Biochemist: How does the starting antibody Fv sit on its target, an HTH arsR-type domain-containing protein?

Target: MHEDQAVSALSALAHAQRLRVFRALVVAGLGGLTPSVVADQLGIARNALSFHLKELARAGLVSVEQQGRNLIYRADFSRMNGLLGYLTEHCCQGTPCEVSDPGACAKR

Starting design: VH: QVQLVQSGAEVKKPGSSVKVSCKASGYTFTDYAISWVRQAPGQGLEYLGIIITYLNVTNYNEKFKGRVTITADKSTSTAYMELSSLRSEDTAVYYCARGELSLFGGFFGMDVWGQGTMVTVSS VL: DVVMTQSPLSLPVTLGQPASISCRSSQSLVFNKGITFLYWFQQRPGQSPRRLIYKVSNRDSGVPDRFSGSGSGTDFTLKISRVEAEDVGVYYCMQDLYNRITFGQGTKLEIK

Structure prediction before any mutation:
Amino acid sequence: MHEDQAVSALSALAHAQRLRVFRALVVAGLGGLTPSVVADQLGIARNALSFHLKELARAGLVSVEQQGRNLIYRADFSRMNGLLGYLTEHCCQGTPCEVSDPGACAKR
Amino acid sequence: QVQLVQSGAEVKKPGSSVKVSCKASGYTFTDYAISWVRQAPGQGLEYLGIIITYLNVTNYNEKFKGRVTITADKSTSTAYMELSSLRSEDTAVYYCARGELSLFGGFFGMDVWGQGTMVTVSS
Amino acid sequence: DVVMTQSPLSLPVTLGQPASISCRSSQSLVFNKGITFLYWFQQRPGQSPRRLIYKVSNRDSGVPDRFSGSGSGTDFTLKISRVEAEDVGVYYCMQDLYNRITFGQGTKLEIK
Repeated sequence: MHEDQAVSALSALAHAQRLRVFRALVVAGLGGLTPSVVADQLGIARNALSFHLKELARAGLVSVEQQGRNLIYRADFSRMNGLLGYLTEHCCQGTPCEVSDPGACAKR
Repeated sequence: QVQLVQSGAEVKKPGSSVKVSCKASGYTFTDYAISWVRQAPGQGLEYLGIIITYLNVTNYNEKFKGRVTITADKSTSTAYMELSSLRSEDTAVYYCARGELSLFGGFFGMDVWGQGTMVTVSS
Repeated sequence: DVVMTQSPLSLPVTLGQPASISCRSSQSLVFNKGITFLYWFQQRPGQSPRRLIYKVSNRDSGVPDRFSGSGSGTDFTLKISRVEAEDVGVYYCMQDLYNRITFGQGTKLEIK
């Protein structure tokens, strides 16, 4: 992942409501969610949600698939893994950090 | 000290619903997810679904196709699982389990389990 | 869905002897640079499941050191170096990669 891509992804996640939308899609896993389910679960107006989903998609953090009459949004786990790898690369004095435990590099 | 305490055993008729509670103590409820797992007599473990308590977001096993509803009440640190349209094959012990949240959410480990709630479905 | 396959499903063992339980996933459980979301649980007769091992090889607090986990990718093993009477029960592997939690069928460990 290049710096440009990392900055784009971080910029897209730097909004509380948009971060909650992204985390809901991560929790949904590979099955994804429709916008109506996301809106209902998070209590977000449909117009605001549509904007957030577009911003996340533009940053490559989510994908959309049309399935009949439904739009299914999914977190892009490859992009998420790339961002986490970029942020944690070289953090433990050149030793890779454990991504699932942000405090693992106590000896840095 | 971390505890998940579930509601008591229930006997239900086919076609009815059951709602099991899971009260958390000894930790910050909104820092963890709550999963639900069941075990029919003599059988293995079967995942039902999860709630991310902070976000009030749920994910369900598709097998239960609209019959399961998981909720949480942050003010009482309690999660609930409701299973509707009960059948005899829904007779099982129902467990809640706590899961840690990762940096972006997801990836749970079920590190602490409730004591289980026996639900018997019989006419 | 990721299918988790355990073998054997029934494991009679003599007290003091080693035991080994295999778990195979239908796809890789690796998330990021070797981080693998594979777990082992023990369920003693009449009790709730108890987590023994998280992320392949990490023992939970209070788990005896005779329990160890290993493996990578799709093939995982739980080992008990010397089986004790208290180890009787059913052992499950589980994965939670991408929040589609699935369990193995369970392995019933018995003293013969």

Structural biologist: All structures and binding effects here are computed, not measured. Numbering is sequential along each chain, with antibody residues marked heavy or light. In CDR-H2, heavy Ile52, Leu55 and Val57 lie against target helices bearing Arg20, Ala24, Val27 and Gln41. CDR-H3 covers target Phe22, Met80 and Leu84, while light Phe31 and Tyr98 extend the interface toward target Asn81, Phe77 and Leu30. Each step is compared with the template, the best design so far.

Biochemist: Should heavy valine 57 to glutamine go into affinity maturation?

Structural biologist: No, it is predicted to undermine binding severely. Valine rests against target Ala24, Val27 and Gln41. The variant cannot be placed reliably, but a longer, polar side chain probably suits this largely nonpolar spot poorly.

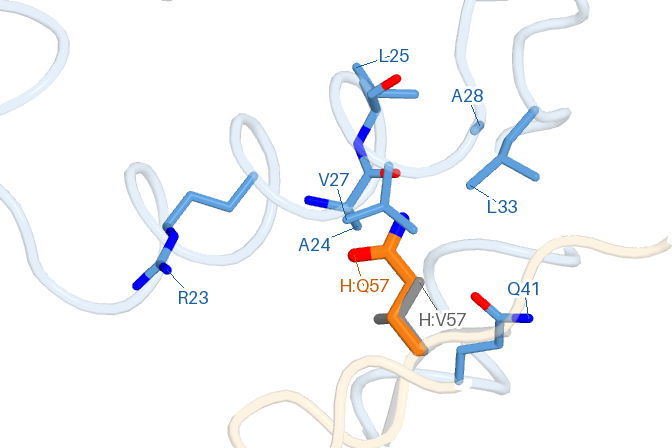
Heavy valine 57 to glutamine, overlaid on the template's pose, with the old side chain gray, the new one orange and target residues including Ala24, Val27 and Gln41 blue. Here and below, any dashes link polar atoms that lie close in one sampled model; only those that persist from model to model count as bonds in the text.

Biochemist: Would heavy phenylalanine 104 to serine be worth keeping?

Structural biologist: No, predicted binding declines sharply. This CDR-H3 ring contacts target Phe22, Met80 and Leu84. Serine yields no dependable pose, and is presumably too small and polar to cover that hydrophobic patch.

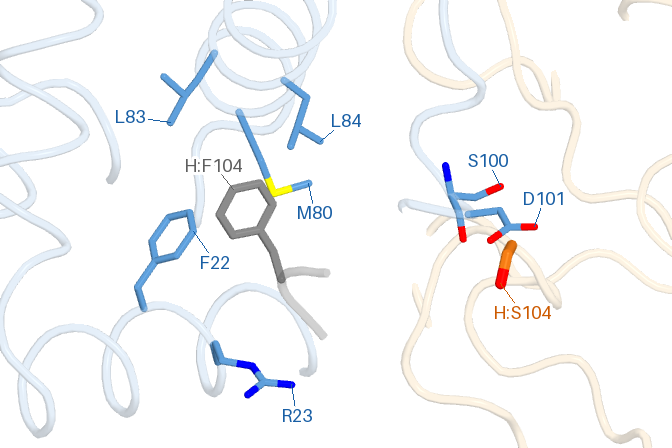
Heavy phenylalanine 104 to serine, overlaid on the template's pose near target Phe22, Met80 and Leu84.

Biochemist: How does heavy glycine 106 to glutamate affect the favourability of binding?

Structural biologist: It falls steeply in the prediction. This CDR-H3 glycine has no stable target contact, and the variant's placement is uncertain. A charge may be costly so close to the loop's hydrophobic contacts.

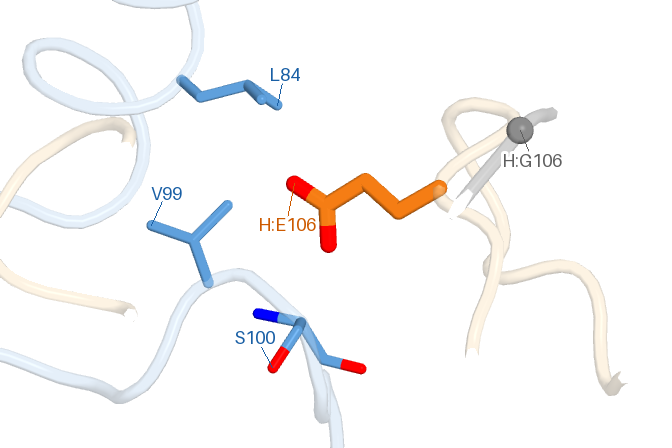
Heavy glycine 106 to glutamate, overlaid on the template's pose near target Leu84, Val99 and Ser100.

Biochemist: Does heavy valine 57 to isoleucine make the antibody less sticky?

Structural biologist: Yes, it is predicted to be far less sticky. Valine's fit against target Ala24, Val27 and Gln41 gives way to an uncertain pose. Isoleucine adds just one carbon and stays hydrophobic, which suggests that space is tight.

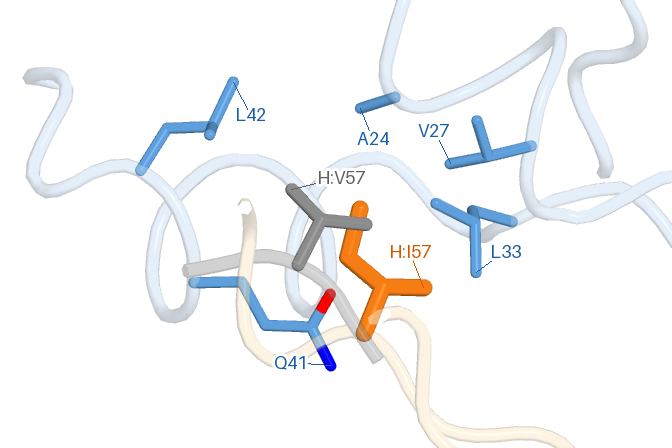
Heavy valine 57 to isoleucine, with target Ala24, Val27 and Gln41.

Biochemist: Does heavy leucine 55 to histidine give a stronger binder than the template?

Structural biologist: No, a much weaker one is expected. Leucine leans on target Arg20, plausibly along its nonpolar stem. A polar ring may do that poorly, though there is no trustworthy pose to confirm it.

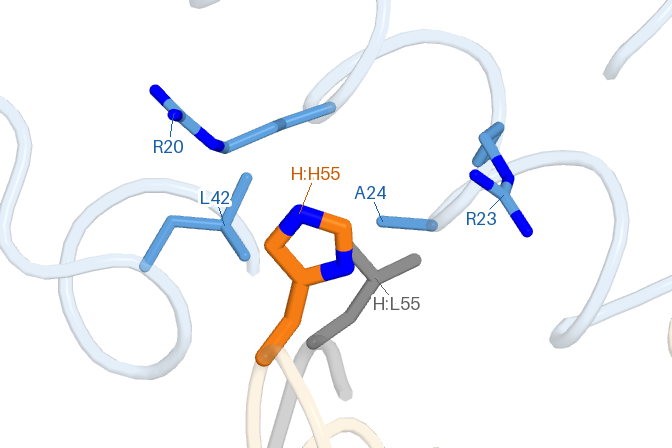
Heavy leucine 55 to histidine, with target Arg20, Arg23 and Leu42.

Biochemist: Should heavy valine 57 to phenylalanine go forward?

Structural biologist: No, modelled binding suffers badly, and no clear arrangement replaces valine's contacts. Glutamine, isoleucine and phenylalanine differ in chemistry but are all larger than valine, so crowding near target Ala24 and Val27 could explain all three.

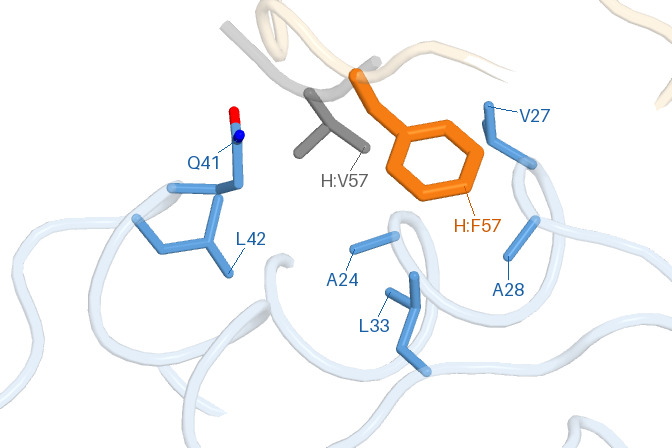
Heavy valine 57 to phenylalanine, with target Ala24, Val27 and Gln41.

Biochemist: Would heavy glycine 106 to leucine be worth keeping?

Structural biologist: Yes, predicted binding improves greatly, and this becomes the template. Leucine reaches target Val26, where glycine offers nothing. Heavy Phe104 also gains contact with target Leu13 and a backbone hydrogen bond to target Arg23, although heavy Thr58 loses its hydrogen bond to target Gln41. Given glutamate's result, the benefit probably comes from burying nonpolar surface rather than simply adding bulk.

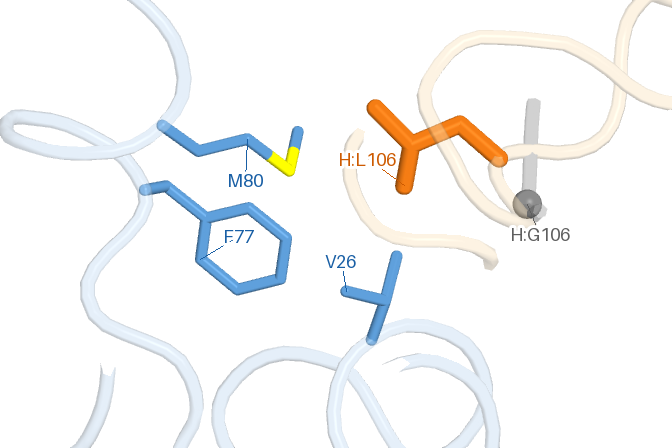
Heavy glycine 106 to leucine, with target Val26, Phe77 and Met80.

Biochemist: How does heavy isoleucine 52 to alanine affect the favourability of binding?

Structural biologist: It is computed to be about the same, so the template stays. Alanine still touches target Val27, suggesting that the extra bulk is dispensable. Heavy Phe107 gains contact with that valine, and light Asn99 gains a hydrogen bond to the target Val26 backbone, while heavy Phe104 loses its bond to target Arg23.

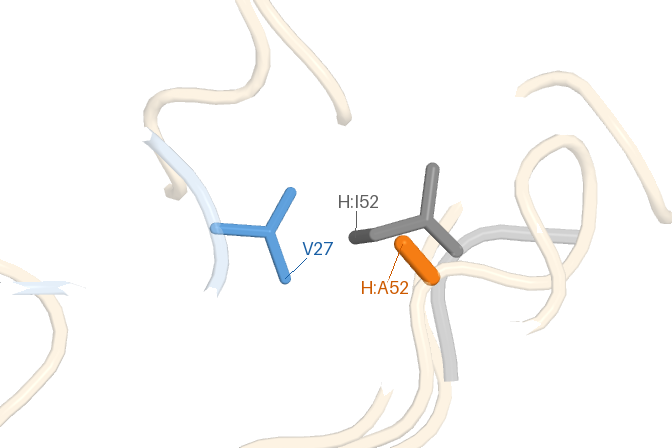
Heavy isoleucine 52 to alanine, with target Val27.

Biochemist: Does heavy asparagine 59 to proline make the antibody less sticky?

Structural biologist: Yes, less sticky by prediction, so it is left out. This CDR-H2 asparagine hydrogen-bonds to the backbone of target Val27 and Ala28. Proline cannot donate hydrogen bonds and merely rests against that alanine, which likely explains the decline. Light Phe31 also loses contact with target Phe77.

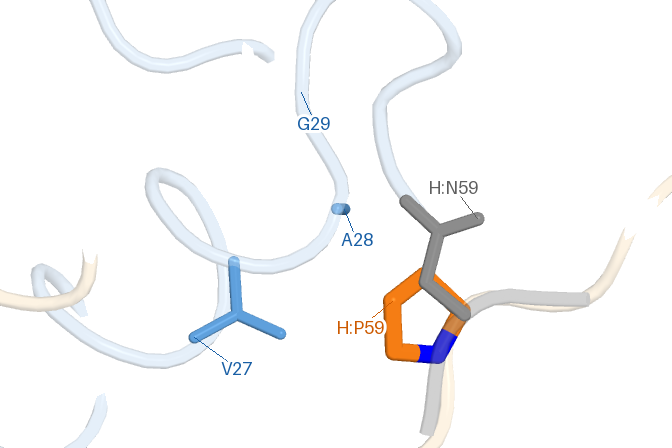
Heavy asparagine 59 to proline, with target Val27, Ala28 and Gly29.

Biochemist: Does heavy tyrosine 54 to aspartate give a stronger binder than the template?

Structural biologist: Yes, it is predicted to be stronger and becomes the template. This CDR-H2 tyrosine lies against target Arg23, whereas aspartate forms a salt bridge with it. Pairing the charges apparently outweighs losing the backbone hydrogen bond from heavy Phe104 to the same arginine.

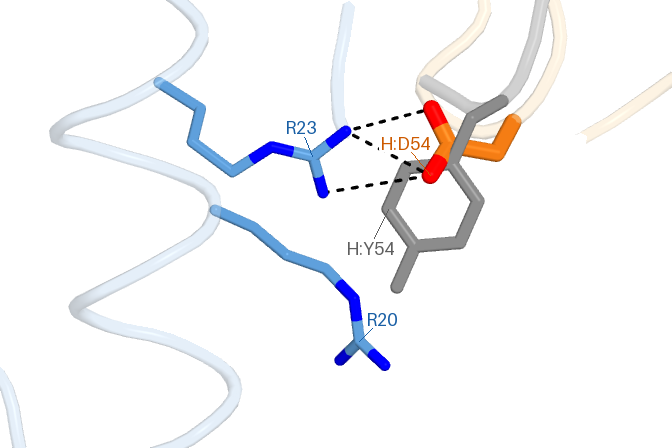
Heavy tyrosine 54 to aspartate, with target Arg20 and Arg23.

Biochemist: On this template, should heavy isoleucine 52 to alanine go forward?

Structural biologist: Yes, it now boosts predicted binding and joins the template. Both side chains touch target Val27, so the contacts do not explain the gain. Perhaps the smaller residue better accommodates nearby heavy Asp54, the only sequence difference from its earlier, neutral step.

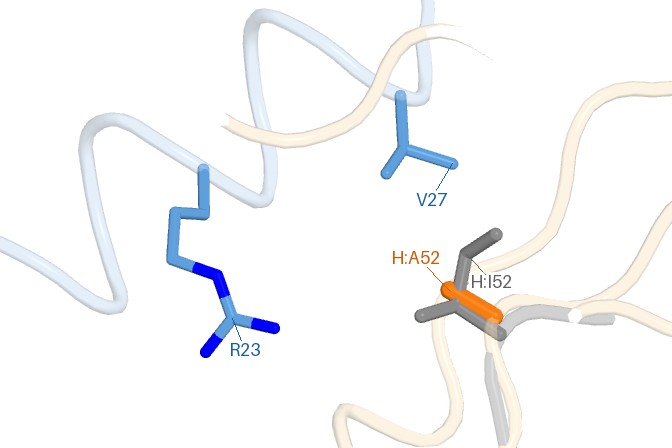
Heavy isoleucine 52 to alanine, with target Arg23 and Val27.

Biochemist: Would heavy serine 102 to glycine be worth keeping?

Structural biologist: Not especially; modelled binding barely changes, and serine stays. Neither residue makes a lasting target contact from this CDR-H3 position.

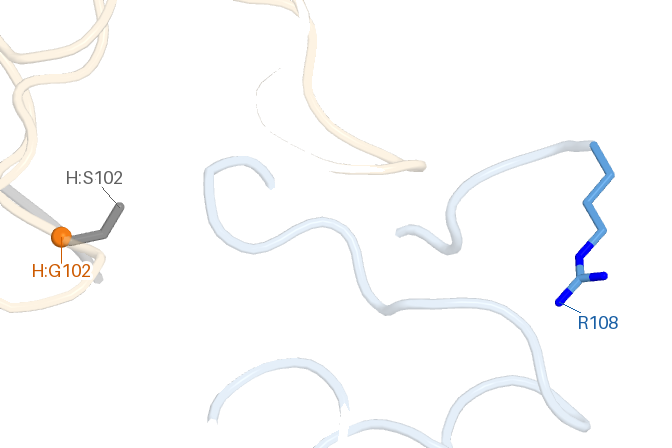
Heavy serine 102 to glycine, with target Arg108.

Biochemist: How does heavy aspartate 54 to alanine affect the favourability of binding?

Structural biologist: It is predicted to drop sharply, so aspartate stays. Alanine loses the salt bridge to target Arg23 and makes no steady contact. The backbones of heavy Ser102 and Leu103 pick up that arginine, but neutral hydrogen bonds seem a poor substitute. Heavy Phe104 also takes over target Leu84 from heavy Leu103, and light Asn99 loses its bond to the target Val27 backbone.

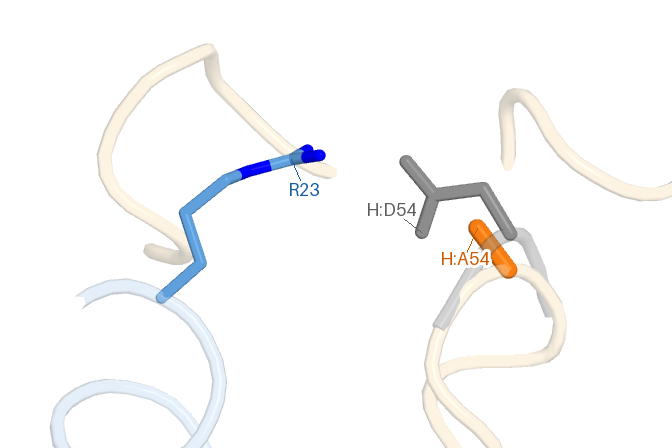
Heavy aspartate 54 to alanine, with target Arg23.

Biochemist: Does heavy phenylalanine 104 to leucine make the antibody less sticky?

Structural biologist: Yes, it is expected to be less sticky, so the ring stays. Leucine keeps target Phe22 and Met80 and takes target Leu84 from heavy Leu103, but misses target Leu13 and Leu19. Hydrogen bonds also shift, with heavy Leu103 gaining target Arg23 and light Asn99 moving from target Val27 to Val26. Together with serine's result, this suggests that reach matters as well as hydrophobicity.

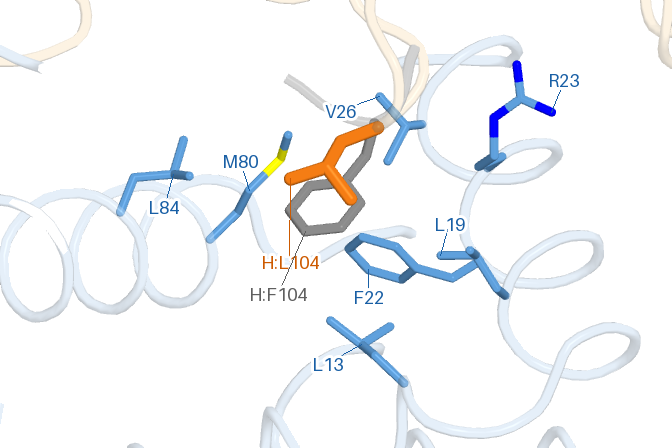
Heavy phenylalanine 104 to leucine, with target Leu13, Leu19, Phe22, Met80 and Leu84.

Biochemist: Does light isoleucine 35 to aspartate give a stronger binder than the template?

Structural biologist: No, predicted binding is about equivalent, and the template stands. This CDR-L1 isoleucine touches target Glu98 in the starting design, but here neither it nor aspartate holds a consistent contact.

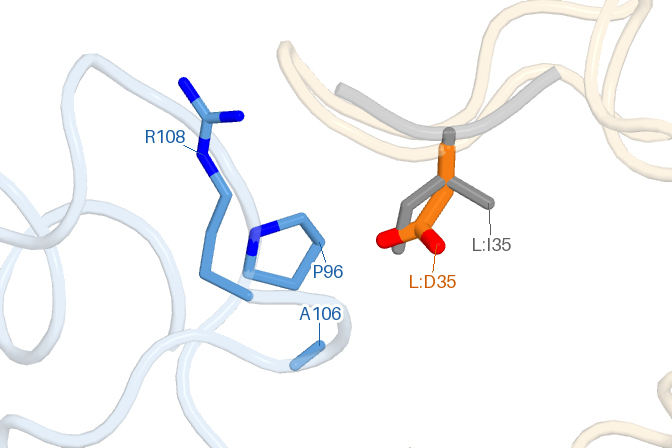
Light isoleucine 35 to aspartate, with target Pro96, Ala106 and Arg108.

Biochemist: Which design ranks best overall?

Structural biologist: The one with three heavy mutations: isoleucine 52 to alanine, tyrosine 54 to aspartate and glycine 106 to leucine. Its interface is confidently modelled, and its predicted binding is far better than the starting design's.

Final design: VH: QVQLVQSGAEVKKPGSSVKVSCKASGYTFTDYAISWVRQAPGQGLEYLGIIATDLNVTNYNEKFKGRVTITADKSTSTAYMELSSLRSEDTAVYYCARGELSLFGLFFGMDVWGQGTMVTVSS VL: DVVMTQSPLSLPVTLGQPASISCRSSQSLVFNKGITFLYWFQQRPGQSPRRLIYKVSNRDSGVPDRFSGSGSGTDFTLKISRVEAEDVGVYYCMQDLYNRITFGQGTKLEIK

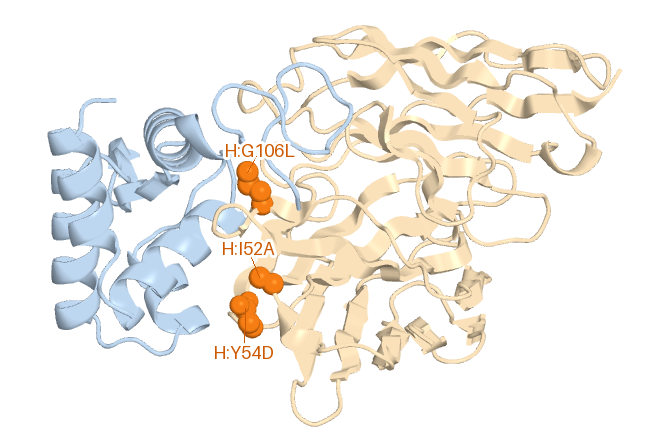
The whole final complex, with the target pale blue, the antibody pale orange and heavy Ala52, Asp54 and Leu106 as orange spheres.

Biochemist: What does this target want from a binder?

Structural biologist: The predictions favour a hydrophobic CDR-H3, with a large aromatic at heavy 104 spanning target Leu13, Leu19, Phe22 and Met80, and leucine at heavy 106 against target Val26 and Met80. In CDR-H2 they favour aspartate at heavy 54 for target Arg23, accompanied by alanine at heavy 52, leucine at heavy 55, compact valine at heavy 57 and asparagine at heavy 59 for the target backbone. Heavy Leu103 and light Phe31, Tyr98 and Asn99 complete the interface, though no mutation tests them. The changes to avoid are enlarging heavy 57, shrinking heavy 104, removing the charge at heavy 54, and placing histidine at heavy 55, proline at heavy 59 or glutamate at heavy 106.